# Fitting a nanobody to a SelB winged-helix domain

The binder covers a patch of strand, helix and loop on the fourth winged-helix domain-containing elongation factor SelB protein from a Chloroflexota bacterium. The structures, and the interface effects judged from them, are computed rather than measured.

Target: MRVSDGVAFTTDAYREMAERVSAHIRANGSVTLAEVRDILSTSRKYSQALLEHMDAERITRRVGDARVLRRG

Starting nanobody: QVQLVESGGGLVQAGGSLRLSCAASGYTFSSYHSGWFRQAPGKEREGVAAMHATMNIPLYADSVKGRFTISRDKGKNTVYLQMDSLKPEDTATYYCAASSLVTLDNNADHWGQGTQVTVSS

Co-folded model of the target and the binder:
Amino acid sequence: MRVSDGVAFTTDAYREMAERVSAHIRANGSVTLAEVRDILSTSRKYSQALLEHMDAERITRRVGDARVLRRG
Amino acid sequence: QVQLVESGGGLVQAGGSLRLSCAASGYTFSSYHSGWFRQAPGKEREGVAAMHATMNIPLYADSVKGRFTISRDKGKNTVYLQMDSLKPEDTATYYCAASSLVTLDNNADHWGQGTQVTVSS
């Protein structure tokens, strides 16, 4: 999973991060970009790239400044 | 006081392998994430690989993906960079870094002194 020009997480790393973000949403209803940065200890840029990738895979969807899980 | 000591550098022929080690002391491993950076003569220092302190979420520069593997010894303050299929372009001083963020941006809180890797054709 690419997060910057010339920089990428491995496929297994993406799966781990996506599961941790999804678990947070299940527990709290939603996740913000700031919360993803704290969960993963990554930059705003890398956190944004992760959430956009999860949206593209239809795992999450954007609601205002937050993401929620997409059912189905 | 945070100390990072790299080892494992040297001279190797193209196509060969080296394993770099970074021994860390003076902090709890959960407080800092690990990174490897390199600097060739006349170039800016660049991020090579990074790893979260407790999660298995490795990050790589495209130039080394599939050839280099960052890892850490479970329960120890040691991080490794396994470098396979080495190319002359990998010739550089390699630095271990400790950071509050998992990133390849050239911005870390602590740096080692560096170890030289030279790859001959």

Numbering runs sequentially along each chain, not by an antibody scheme. The binder's CDR2 and neighbouring framework lie along the target's Gly6–Thr10 stretch and the helix bearing Ala13–Arg20. CDR1 and CDR3 meet the target's Ser41 loop, and CDR3 also reaches Val7 and Tyr46.

Mutations are always in the binder, and the residues they contact are the target's. Each mutant is compared with the parent, the best design so far.

## 1. Pro58Leu, Leu59Trp, Leu101Asn

Pro58 makes a backbone hydrogen bond with Thr10, Leu59 rests against Val7, Ala8, Phe9 and Tyr46, and Leu101 meets Thr42. Is predicted binding up, down or flat?

Result: Sharply down, with no reliable docking. Tryptophan may crowd the space around Leu59, though any of the mutations could be responsible.

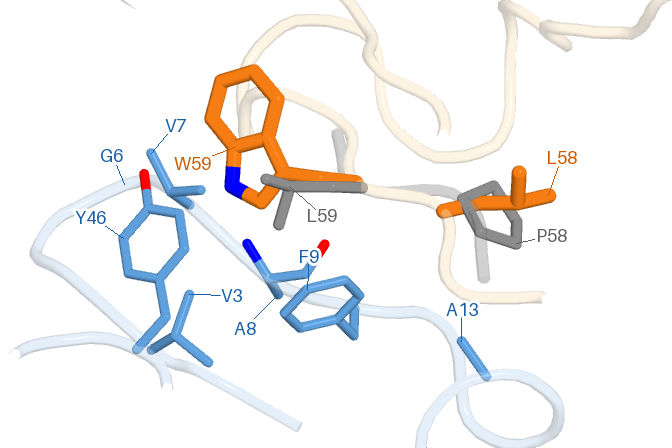
Leu59Trp and Pro58Leu on the parent's pose near Val7, Phe9 and Tyr46, with old side chains gray, new ones orange and target residues blue. Only one of the repeated predictions is pictured each time, with dashes for its possible hydrogen bonds; some don't hold up in repeat predictions, and the text doesn't count them.

## 2. Met55Phe, Asp105Glu

Met55 lies against Arg20 and Leu40, while Asp105 grazes Tyr46. Do these mutations damage the interface?

Result: Yes, binding likely suffers badly. The model cannot place the binder confidently, so no contacts explain why such conservative changes fail.

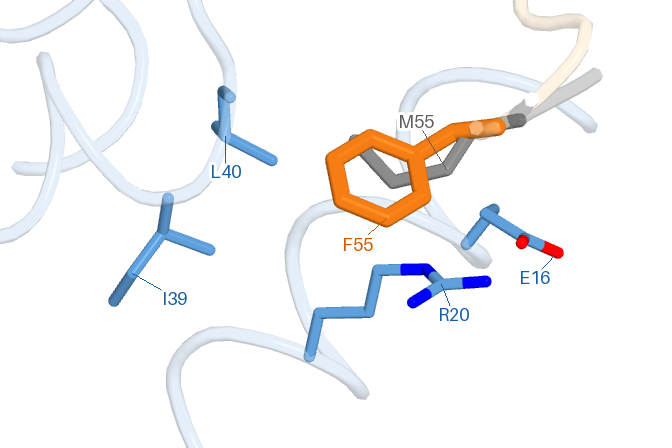
Met55Phe on the parent's pose near Arg20 and Leu40.

## 3. Pro58Ser, Val102Ile, Asp105Leu

Pro58 and Val102 make backbone hydrogen bonds with Thr10 and Ser41 respectively, and Asp105 brushes Tyr46. Does this mutant bind better?

Result: No, it is predicted to bind far worse, and its position is uncertain. Leucine removes a charge from a polar neighbourhood, but its share of the loss is unknown.

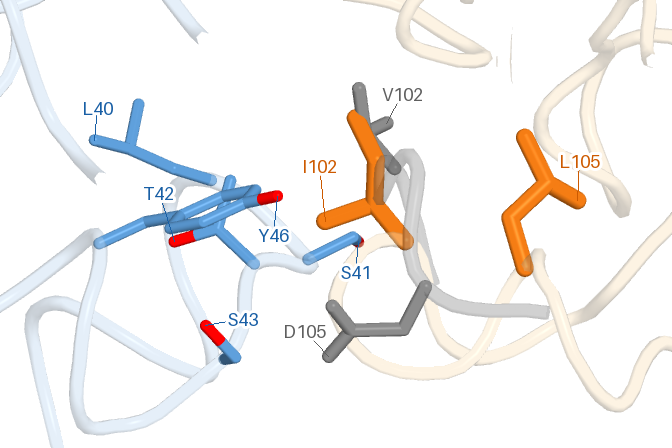
Val102Ile and Asp105Leu on the parent's pose near Ser41 and Tyr46.

## 4. Thr54Ser, Met55Ser

Thr54 has no consistent contact, whereas Met55 covers Arg20 and Leu40. Does affinity improve?

Result: No, predicted affinity drops steeply, and no trustworthy complex emerges. Serine is probably too small and polar to replace methionine's packing.

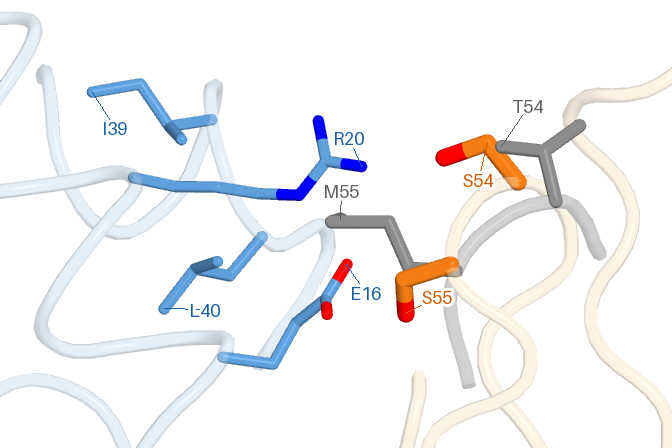
Met55Ser and Thr54Ser on the parent's pose near Arg20 and Leu40.

## 5. Thr103Asp, Asp105Glu

Both original CDR3 residues only skim Tyr46. Should you worry about binding?

Result: Yes, it is predicted to worsen. Asp103 now leans against Tyr46 and Glu105 hydrogen-bonds to it, so the added contacts do not explain the decline.

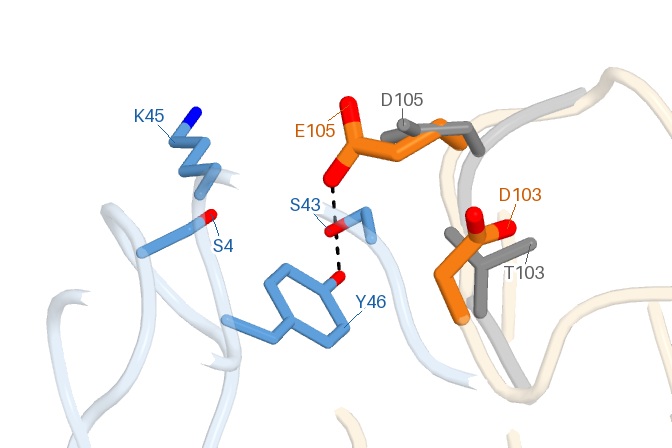
Asp105Glu and Thr103Asp beside Lys45 and Tyr46.

## 6. Leu59Ile, Ser100Phe, Leu101Asp

Leu59 nestles among Val7, Ala8, Phe9 and Tyr46, Ser100 grazes Ser41, and Leu101 meets Thr42. Which way does binding move?

Result: Far down in the prediction, with no dependable placement. Altered branching at 59, added bulk at 100 or a charge at 101 could each disturb the fit.

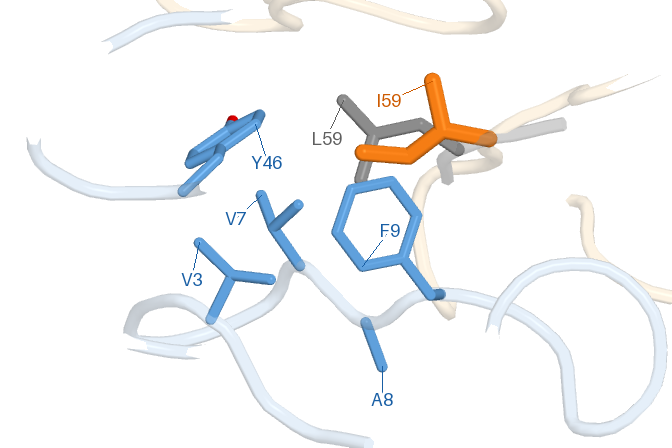
Leu59Ile beside Val7, Phe9 and Tyr46.

## 7. Ile57Trp, Leu59Ala, Ser100Phe

Ile57 sits against Ala13, Glu16 and Met17 in the helix, Leu59 covers the Val7–Phe9 strand and Tyr46, and Ser100 brushes Ser41. Is the interface harmed?

Result: Yes, binding likely suffers severely, and the docking is unreliable. Tryptophan may crowd the helix while alanine leaves a hydrophobic gap.

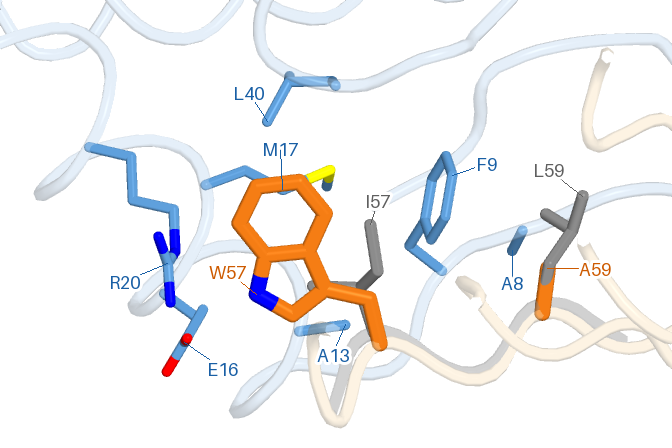
Ile57Trp and Leu59Ala on the parent's pose near Phe9, Ala13 and Met17.

## 8. Met55Phe, Pro58Ala, Asp105Glu

Met55 contacts Arg20 and Leu40, Pro58 bonds to the Thr10 backbone, and Asp105 skims Tyr46. Does this combination bind better?

Result: Yes, predicted binding is better, and this mutant becomes the parent. Phe55 lies against Arg20, Ala58 keeps the backbone bond, and Glu105 grazes Ser43, Lys45 and Tyr46. Ile57 gains contact with Phe9, and Leu101 with Ser41.

Only Pro58Ala separates this from mutant 2, so it makes the difference in this background. Removing proline's ring may let CDR2 settle around its new phenylalanine.

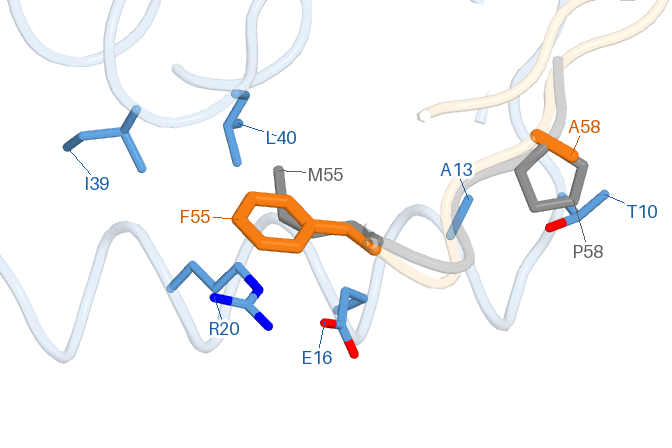
Met55Phe and Pro58Ala beside Thr10, Arg20 and Leu40.

## 9. Thr54Ser, Leu104Ile

Thr54 lacks a steady partner, while Leu104 touches Val7 and hydrogen-bonds to Tyr46 through its backbone. Does affinity rise?

Result: No, computed affinity drops. Ser54 makes no lasting contact, and Ile104 keeps Val7 but loses the Tyr46 bond. That loss may matter in this parent, although neither mutation is tested alone.

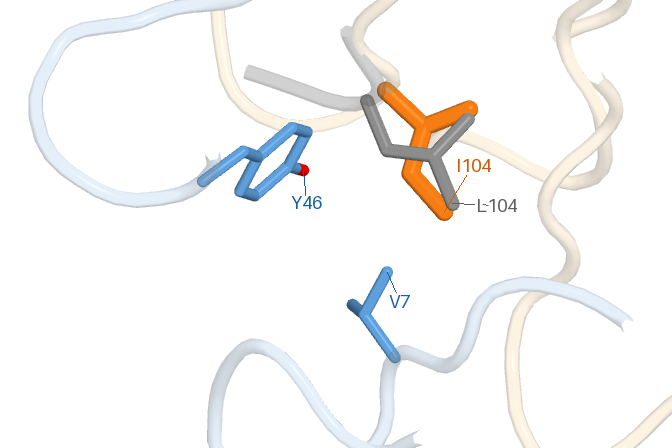
Leu104Ile beside Val7 and Tyr46.

## 10. Phe55Gln, Asn56Phe, Ile57Val

Along the helix, Phe55 meets Arg20, and Asn56 brushes Asp12, Ala13 and Glu16. Ile57 contacts Phe9, Ala13, Glu16 and Met17. Is there cause for concern?

Result: Yes, binding is predicted to worsen greatly, with no convincing complex. Glutamine and valine may give up hydrophobic coverage, while Phe56 would face acidic neighbours.

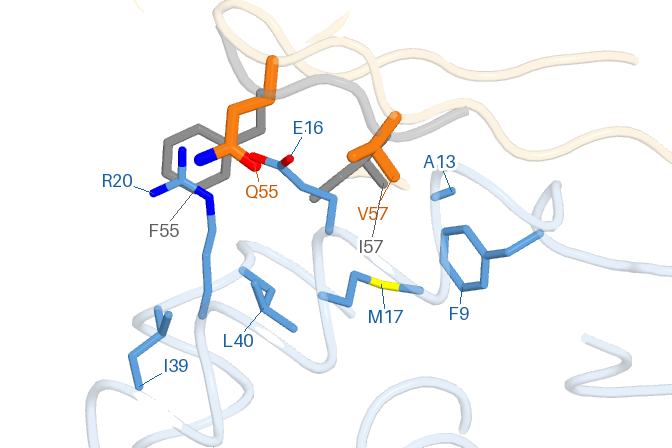
Ile57Val and Phe55Gln on the parent's pose near Phe9, Met17 and Arg20.

## 11. Thr103Asp, Ala108Pro

Thr103 skims Tyr46, and Ala108, later in CDR3, has no regular contact. Does binding go up, go down or stay flat?

Result: Up, by prediction, and both mutations are carried forward. Asp103 rests against Tyr46 and hydrogen-bonds to it. Glu105 gains hydrogen bonds to Ser4 and Tyr46, plus contact with Val7.

Pro108 stays clear of the target but may stiffen the loop. Since Asp103 and Glu105 also appear in mutant 5, their value seems to depend on the surrounding sequence.

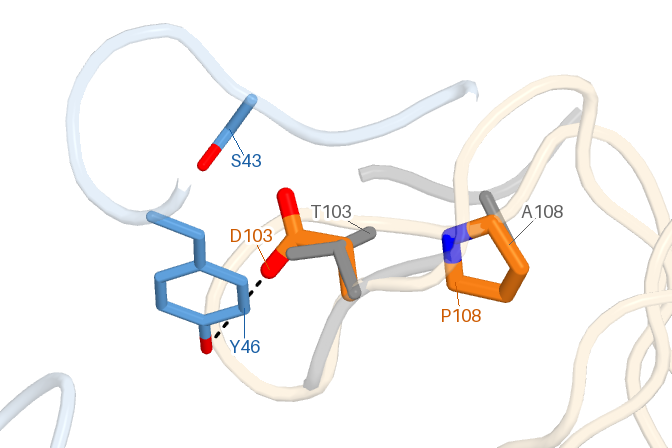
Thr103Asp and Ala108Pro, with Ser43 and Tyr46.

## 12. His33Ile, Ser100Thr

His33 in CDR1 presses against Ser41 and hydrogen-bonds to it, while Ser100 only grazes that residue. Does the pair damage the interface?

Result: Yes, binding likely suffers heavily, and the binder's placement is doubtful. Isoleucine's side chain cannot hydrogen-bond, a plausible cause, though Thr100 may contribute.

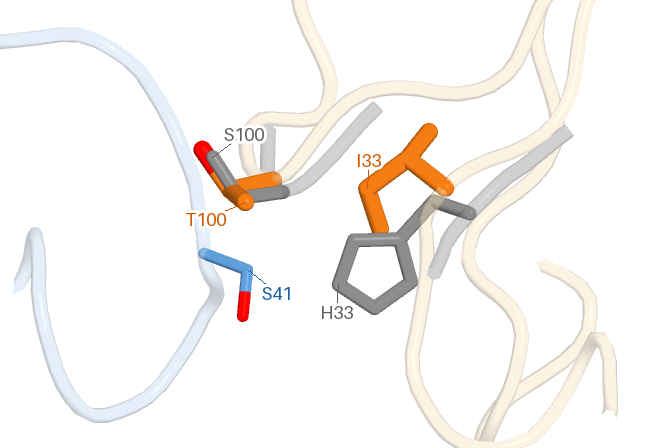
His33Ile and Ser100Thr on the parent's pose near Ser41.

## 13. Ser34Thr, Leu104Ile

Ser34 in CDR1 has no stable contact, and Leu104 supplies Val7 packing and a backbone bond to Tyr46. Is binding better?

Result: Yes, modelled binding is better, making this the parent. Thr34 stays off the target, and Ile104 keeps only Val7, as in mutant 9, so these contacts do not explain the gain. Perhaps Asp103 and Glu105 now hold Tyr46 well enough, or Thr34 helps support neighbouring His33.

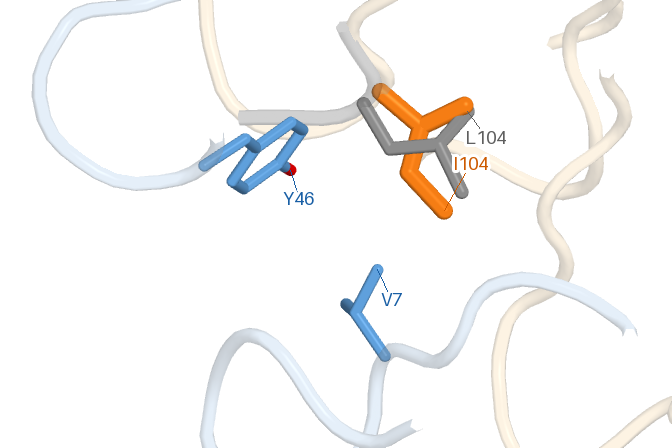
Leu104Ile beside Val7 and Tyr46.

## 14. Phe55Leu, Val102Glu

Phe55 now covers both Arg20 and Leu40, and Val102 pairs with the Ser41 backbone. Does affinity increase?

Result: No, expected affinity plunges, and no credible docking is found. Leucine lacks a flat ring to lay against arginine, and glutamate may strand a charge beside the loop.

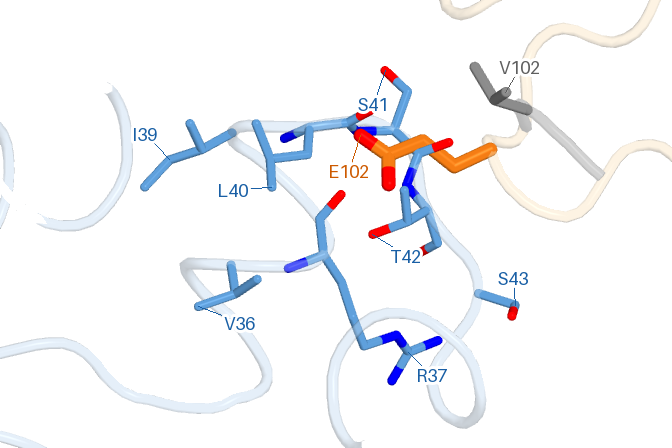
Val102Glu on the parent's pose near Leu40, Ser41 and Thr42.

## 15. Ser100Gln, Ile104Val

Ser100 brushes Ser41, and Ile104 lies against Val7. Might these mutations wreck binding?

Result: Yes, it is predicted to become much worse. Gln100 still brushes Ser41 and Val104 still meets Val7. The Val102 backbone gains a hydrogen bond to Thr42, but Leu101 loses its contact with Ser41. This suggests a shifted CDR3, without clearly explaining so large a loss.

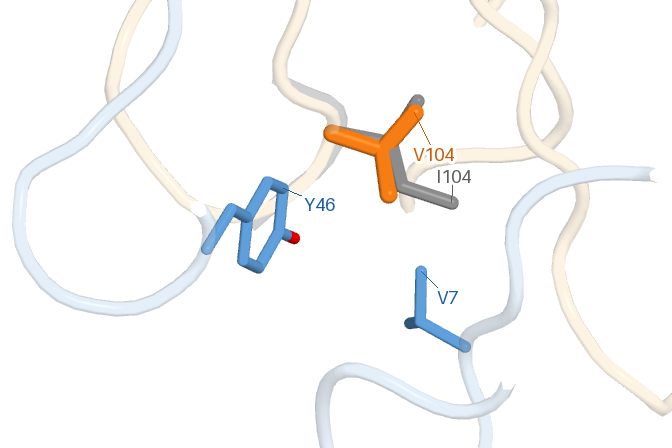
Ile104Val beside Val7 and Tyr46.

## 16. Ala53Ser, Thr54Ser

Neither CDR2 residue contacts the target consistently. Is binding up, down or flat?

Result: Essentially flat in the prediction, so the parent stays. Neither serine gains a steady contact, and small changes here appear to be tolerated.

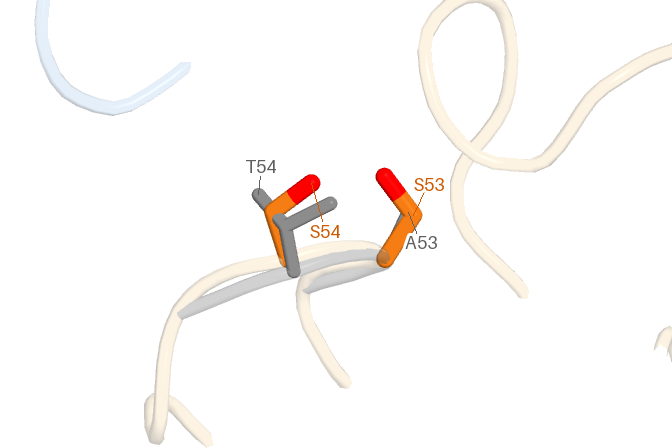
Ala53Ser and Thr54Ser, with no target residue close enough to be drawn.

## What the target wants

Mutant 13 is the best design, carrying Ser34Thr, Met55Phe, Pro58Ala, Thr103Asp, Leu104Ile, Asp105Glu and Ala108Pro. Its predicted binding is far better than the starting design's, with moderate confidence in the interface.

Final nanobody: QVQLVESGGGLVQAGGSLRLSCAASGYTFSSYHTGWFRQAPGKEREGVAAMHATFNIALYADSVKGRFTISRDKGKNTVYLQMDSLKPEDTATYYCAASSLVDIENNPDHWGQGTQVTVSS

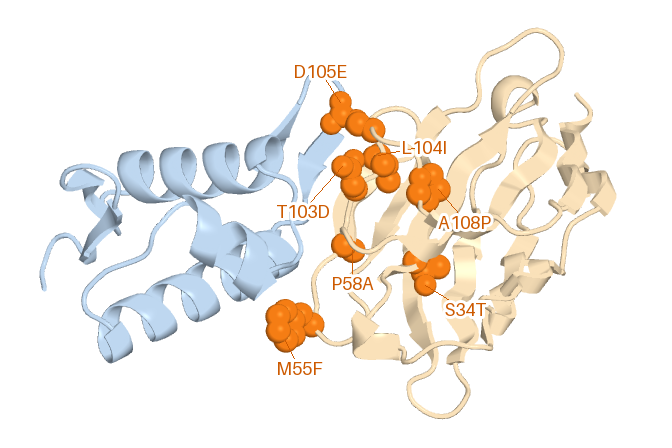
The final complex, with the target pale blue, the binder pale orange and side chains that differ from the start as orange spheres.

The predictions favor hydrophobic side chains over the target's strand and helix: Phe55 against Arg20 and Leu40, Ile57 between Phe9 and the helix, Leu59 against Val7, Phe9 and Tyr46, and Ile104 on Val7. The binder's Ala58, Tyr60 and Asp62 make backbone hydrogen bonds with Thr10, Ala8 and Gly6, and Asp62 adds a salt bridge to Arg2. Positions 60 and 62 are never varied.

At the target's Ser41 loop, the predictions favor keeping the binder's hydrogen-bonding His33, small Ser100, hydrophobic Leu101 and backbone-paired Val102. Around the target's Tyr46 they favor acidic Asp103 and Glu105, given the accompanying mutations. Both hydrogen-bond to the tyrosine, and Glu105 also bonds to Ser4 and forms a salt bridge with Lys45.

The predictions argue against polar residues at binder position 55, proline at 58 beside Phe55, larger side chains at 100, and replacing His33, Ile57, Leu59, Leu101 or Val102. Every mutant combines mutations, so these warnings are provisional, and the same substitution can fare differently in another parent.